Nanobody edits against ribosomal protein uL18

The target is large ribosomal subunit protein uL18: MAAKRLTGRLRRKRRVRQKVQGTEGRPRLTVYRSLNHIYAQVINDRTGQTLAAASTLSKELQGKLKATGNSGAAQAVGELVAQKALERGIKKVVFDRNGFLYHGRIKKLAEAARQKGLEF

The starting nanobody, numbered sequentially along its chain: QVQLVESGGGMVQPGGSLRLSCAASGFTFSSYWISWVRRAPGKGPEWVSVISENGRFTSYADSVEGRFTISRDNAKNTLYLQMNSLKPEDTALYYCAREGNSESEKGKAYWGQGTQVTVSS

Computed backbone of the complex, before any changes:
């Protein structure tokens, strides 16, 4: 087995992974997580353009979060990225969890984005 | 001993370009997410950009999206910020910041001394 080690991520079981692709009509909502922060981007994969972005480092969230590494922060990021996407007329996206497990902060972010009006 | 040393700042006219560097030593550079942060006169710190360990993920503040490009060269232990279409509002002290990457480093941040960027006509 040609083993690859996870760098900076939790180890996960290897499996064949389908590539998640967005288009201009249905761009890709992708997420990344560092130890202290969570990031969300809505990307048109055809052009490489970032259409909306939010994170626990976003200026709009400065002073509004007690901590950046919890579910409350993830919820705020999900709401903010959804708000920005909707202001651009983007309602339907494909969700790319980017290899992270769908639980905890990633799940909270996605649920908040859906509640705000994004469809995926 | 963790060290981060920024360079490449200077005075430039609006619309100009600068490339900042951050030389890292005293830790395994390729294992850490690194950010650029700036502090304008009379203001608190403002996050500018972040890059993941392998450089595949980047993110930018809305105010610099499309104008600034973060990159890293892990073989040279160096972080870069290419700044194009500079505006007077970009005037600030720019520094790189290393985040913790384990539970024992949670809440810790390491900063350089910064490099001054001044954009004025």
């Amino acid at each position: 087995m040609a083993a690859k080690r996870l760098t900076g991520r939790l180890r996960r079981k290897r499996r064949v992974r389908q590539k998640v692709q967005g288009t201009e009509g249905r761009p890709r909502l992708t997420v990344y997580r560092s130890l202290n922060h969570i990031y969300a981007q809505v990307i048109n994969d055809r052009t490489g353009q970032t259409l909306a972005a939010a994170s626990t480092l976003s200026k709009e969230l400065q002073g509004k979060l007690k901590a950046t590494g919890n579910s409350g922060a993830a919820q705020a990021v999900g709401e903010l990225v959804a708000q920005k996407a909707l202001e651009r007329g983007i309602k339907k996206v494909v969700f790319d969890r980017n290899g992270f497990l769908y639980h905890g902060r990633i799940k909270k972010l996605a649920e908040a984005a859906r509640q705000k009006g994004l469809e995926f | 001993q963790v060290q981060l040393v920024e360079s490449g700042g200077g005075m430039v006219q609006p619309g100009g370009s600068l490339r900042l560097s951050c030389a890292a030593s005293g830790f395994t550079f390729s294992s850490y997410w690194i950010s650029w942060v700036r502090r304008a006169p009379g203001k608190g710190p403002e996050w500018v950009s972040v890059i993941s360990e392998n450089g595949r993920f980047t993110s930018y503040a809305d105010s610099v999206e499309g104008r600034f490009t973060i990159s890293r060269d892990n073989a040279k232990n160096t972080l870069y910020l290419q700044m194009n279409s500079l505006k007077p509002e970009d005037t600030a002290l720019y520094y790189c910041a290393r985040e913790g990457n384990s539970e024992s480093e949670k809440g810790k941040a390491y900063w350089g001394q910064g490099t001054q960027v001044t954009v004025s006509s």

Every structure and every change in binding described here is a computed prediction rather than a measurement.

What does E53H + G100W + K106M do to the starting design?

Prediction: A large loss. Binder E53 in CDR2 has no steady target contact, while G100 and K106 in CDR3 only graze the target loop around N36. The variant cannot be placed with confidence, so contacts do not explain the loss. The start remains the running best.

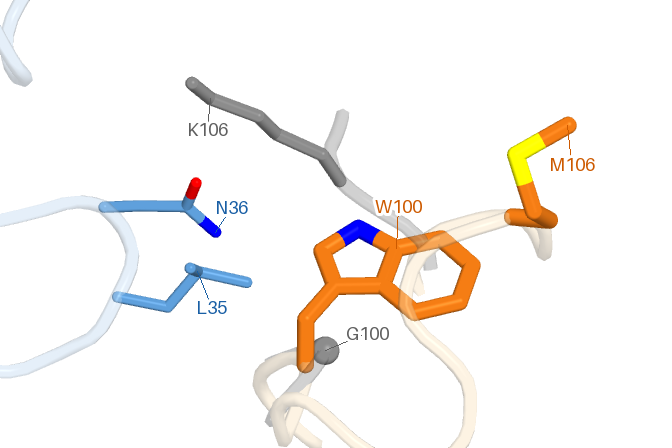
G100W and K106M near target L35 and N36, overlaid on the earlier pose, with old side chains gray, new ones orange and target residues blue. Throughout, dashed lines are the polar contacts of just the one model drawn; some don't hold up in repeat predictions, and the text doesn't count them.

How does T58I + E99M + S102D fare?

Prediction: It strongly destabilizes the complex. Beforehand, binder T58 makes a backbone hydrogen bond to target Q41, E99 hydrogen-bonds to target S34, and S102 brushes target L35. The variant has no reliable pose. Methionine cannot reproduce glutamate's hydrogen bonding, which may contribute.

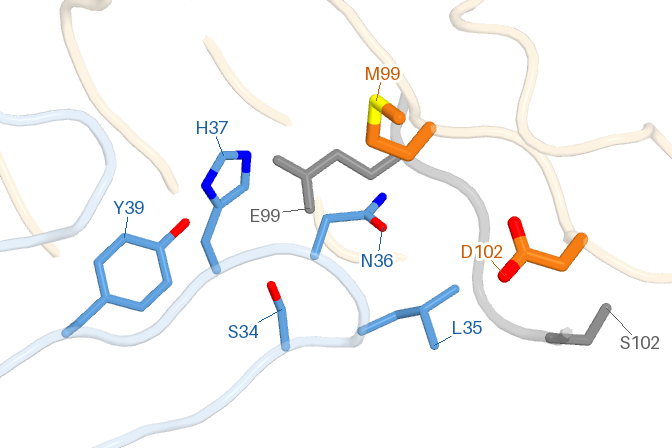
E99M and S102D on the earlier pose, beside target S34, L35, N36 and H37.

What follows from F57W?

Prediction: A loss. Binder F57 in CDR2 rests against target Y32, Y39 and Q41. Tryptophan is also aromatic, but its placement is uncertain, suggesting that the larger ring fits poorly in this design.

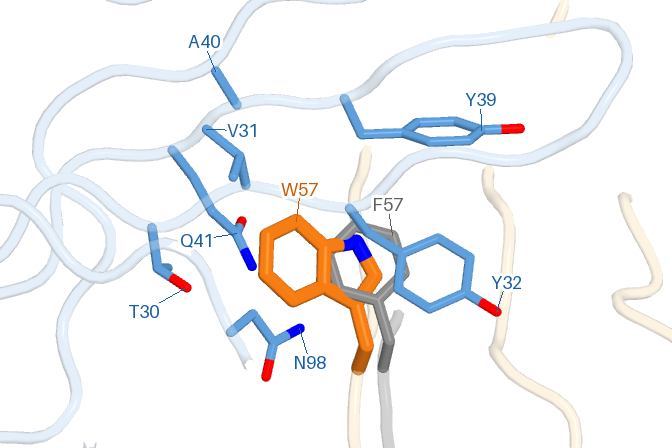
F57W among target Y32, Y39 and Q41.

What happens with W33V?

Prediction: A large gain, and the variant becomes the running best. In CDR1, W33 lies against target Y32, R33, S34 and Y39, whereas valine touches only Y32. New hydrogen bonds join binder E53 to target Y32 and binder S59 to target Q41. Removing bulk probably lets CDR2 settle against the target.

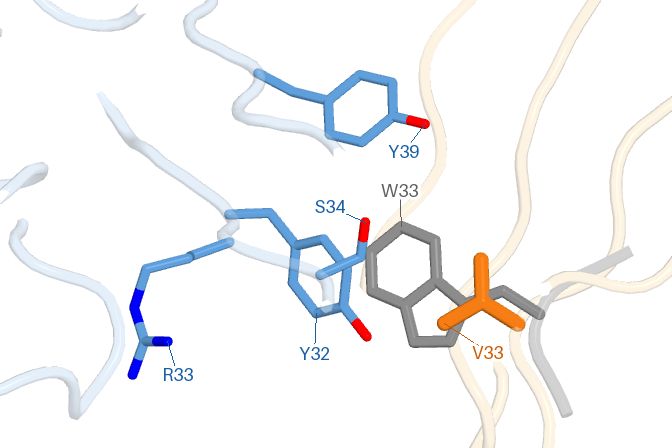
W33V beside target Y32, R33, S34 and Y39.

With V33 carried forward, what does V50F do?

Prediction: It destabilizes the complex. Binder V50 in CDR2 meets target Y39, and phenylalanine reaches Y32 as well. Binder F57 adds target V31, but the S59 hydrogen bond disappears, as does binder E65's contact with target T50. The ring may displace its neighbors.

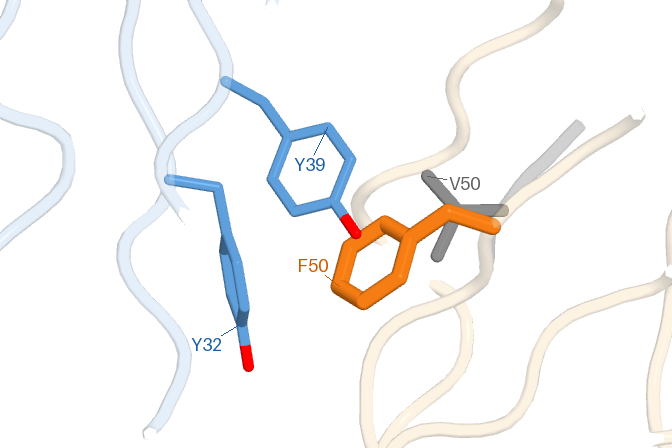
V50F beside target Y32 and Y39.

What is the effect of S52E?

Prediction: A large loss. Binder S52 in CDR2 sits against target Y32. Glutamate keeps that contact and adds a hydrogen bond to Y32 and a salt bridge to target R9, while framework P45 gains a backbone hydrogen bond to target Q62. These additions do not explain the loss, though burying a larger, charged group may be costly.

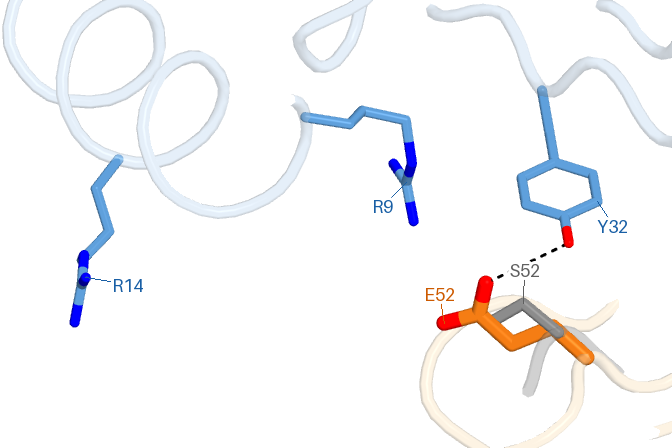
S52E with target R9, R14 and Y32.

How does G100V compare with the running best?

Prediction: A loss. Binder G100 only skims target L35, while valine makes a backbone hydrogen bond to target N36. The extra bond leaves the outcome unexplained.

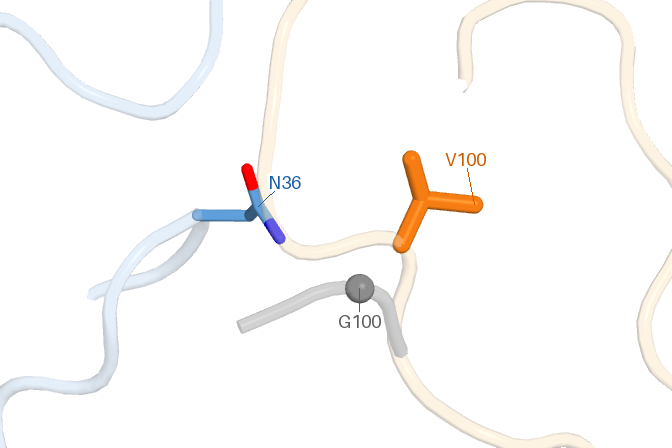
G100V near target N36, with the old binder overlaid on the new pose.

What comes of F57M?

Prediction: The complex is strongly destabilized. The binder's ring lies against target Y32, Y39 and Q41, and with methionine no dependable pose emerges. A flexible chain is probably a poor substitute for a flat face beside these tyrosines.

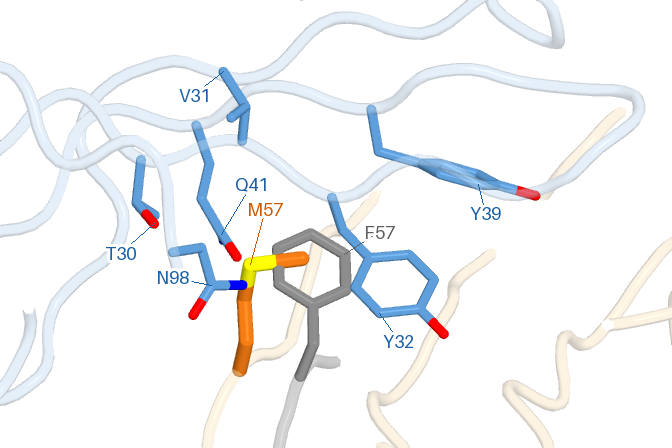
F57M among target Y32, Y39 and Q41.

What does V33S + F57W + A109F do?

Prediction: It stabilizes the complex, and all three edits enter the running best. Binder S33 still touches target Y32, and W57 adds target T30 and V31 to phenylalanine's contacts. In CDR3, F109 reaches target H37 and L57, where alanine had no steady partner. Binder E99 also meets H37 and P45 bonds to target Q62, while E65 leaves target T50.

F57W alone was a predicted loss alongside W33. A small residue at 33 may make room for it, but no edit here can be credited separately.

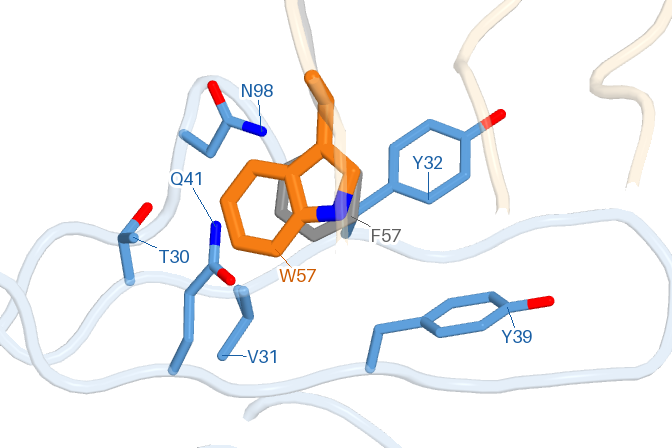
F57W with target T30, V31, Y32, Y39 and Q41.

What happens with W57G?

Prediction: A large loss. Glycine removes the binder side chain that spans target T30, V31, Y32, Y39 and Q41, and the pose becomes uncertain. The ring appears to anchor the binder on these strands.

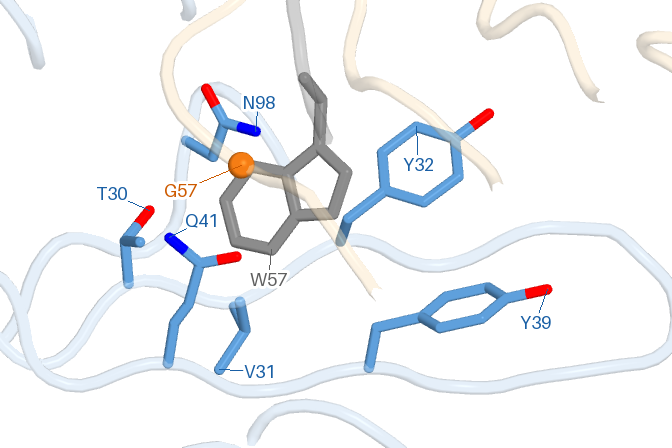
W57G beside target T30, V31, Y32, Y39 and Q41.

How does S33I + E53W + F109V fare?

Prediction: It greatly destabilizes the complex. Binder I33 adds target S34 to its Y32 contact, but W53 loses the hydrogen bond to Y32, and V109 no longer reaches target H37 or L57. Binder E99 loses H37 and its bonds to the backbone of target L35 and N36, although G107 gains a backbone bond to N36. The lost contacts plausibly outweigh the new ones.

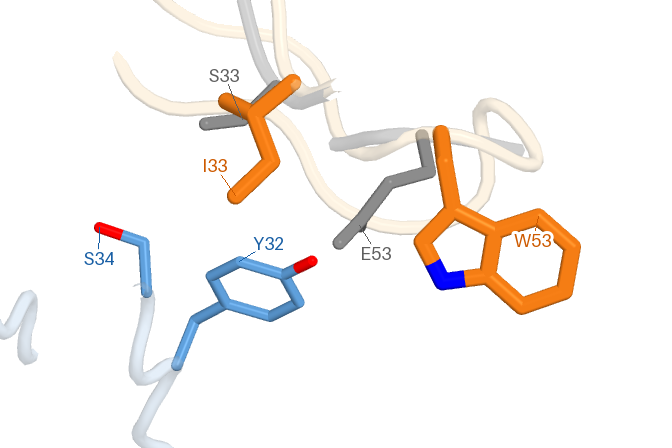
S33I and E53W near target Y32 and S34.

What follows from E53K + W57F + E99D?

Prediction: A large loss. Binder K53 gives up the hydrogen bond to target Y32, while F57 touches the same residues as tryptophan. D99 hydrogen-bonds to target S34 and N36 but loses glutamate's bonds to the loop backbone and its packing against L35 and H37. A backbone bond to N36 passes from binder G100 to G107. Charge reversal at 53 and shorter reach at 99 are both possible causes.

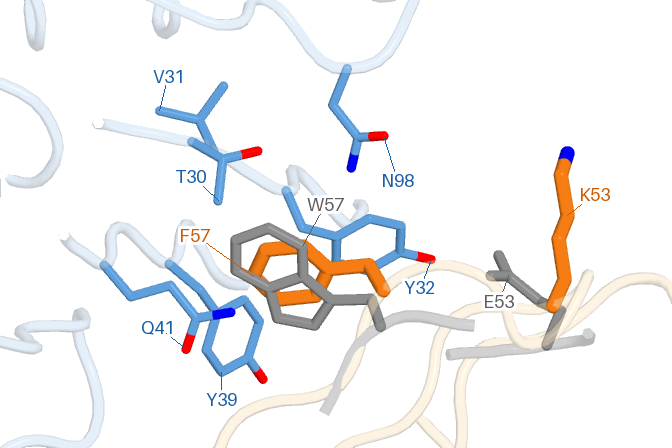
W57F and E53K near target Y32, Y39 and Q41.

What is the effect of K106T?

Prediction: It strongly destabilizes the complex. Binder K106 only brushes target N36 and G69, and threonine grazes N36 alone. The P45 bond to target Q62 also goes, but these modest changes hardly account for so large an effect.

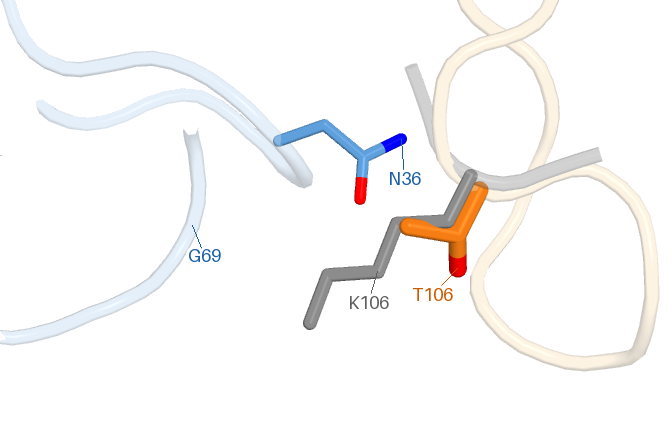
K106T near target N36 and G69.

What comes of V50W + S52F + S59Q?

Prediction: A large loss. In the running best, V50 meets target Y39, S52 meets target Y32, and S59 lightly touches target Q41 and A53. The variant has no trustworthy pose. Two added rings may crowd the tyrosines, though no single edit can be blamed.

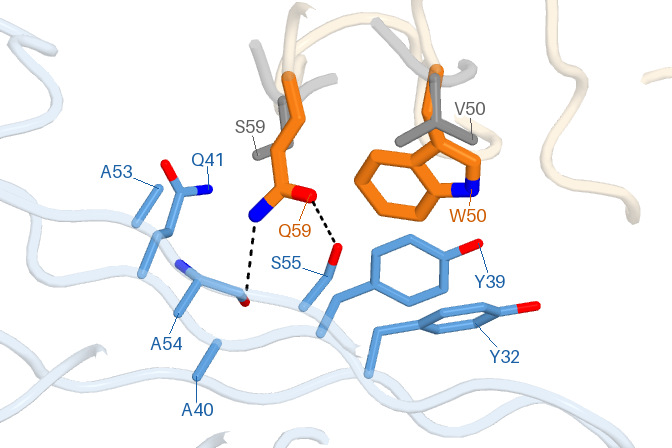
S59Q and V50W on the earlier pose, near target Y32, Y39, Q41 and A53.

How does G100T compare with the running best?

Prediction: A gain, and T100 is kept. Like the glycine it replaces, it makes a backbone hydrogen bond to target N36. Binder E99 gains a hydrogen bond to N36, while P45 loses target Q62 and F109 loses target H37. Threonine may help position E99. Similarly shaped valine was a predicted loss in an earlier design, so either polarity or the surrounding edits could matter.

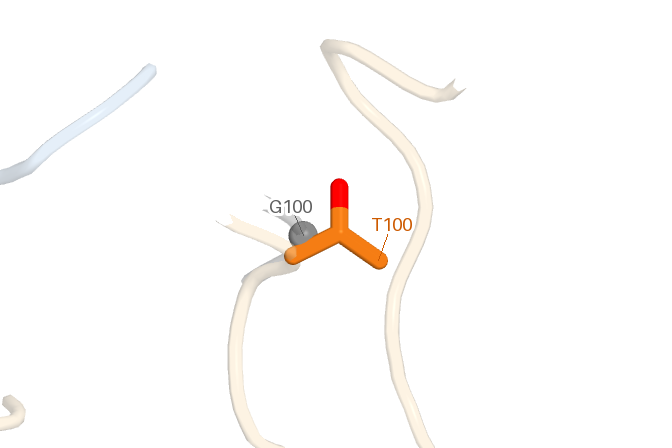
G100T, with no target residue close enough to be drawn.

This variant is the overall best. It carries W33S + F57W + G100T + A109F and shows a large predicted gain over the start.

Its sequence: QVQLVESGGGMVQPGGSLRLSCAASGFTFSSYSISWVRRAPGKGPEWVSVISENGRWTSYADSVEGRFTISRDNAKNTLYLQMNSLKPEDTALYYCARETNSESEKGKFYWGQGTQVTVSS

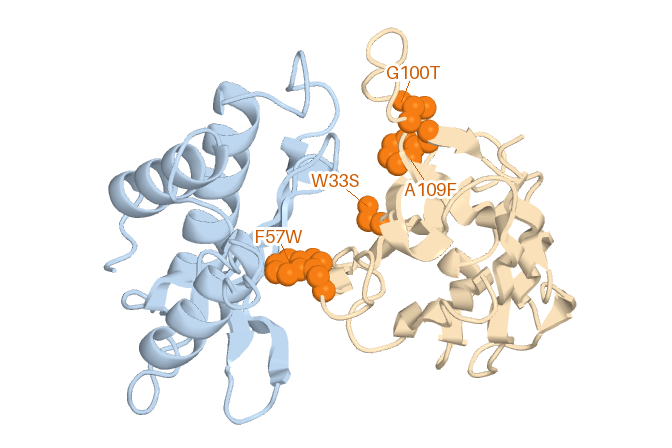
The final complex, with the target pale blue, the binder pale orange and side chains that differ from the start as orange spheres.

The predictions favor an aromatic residue at binder position 57, lying across the target strands that carry Y32, Y39 and Q41, together with a small residue at 33 and compact V50 and S52. Around this patch, binder E53 hydrogen-bonds to target Y32, and T58 makes a backbone bond to Q41.

At the target's S34 to H37 loop, they favor a long, polar glutamate at binder 99 with threonine at 100. Binder W47 and F109 supply hydrophobic contact with target L57, and D62 pairs with target K84 despite the nearby like charge of E60.

They argue against bulk at binder 33 or 50, glutamate at 52, removing the ring at 57 and replacing K106 with threonine. Every variant that replaces E53 or E99 is also a large predicted loss, although neither position is edited alone.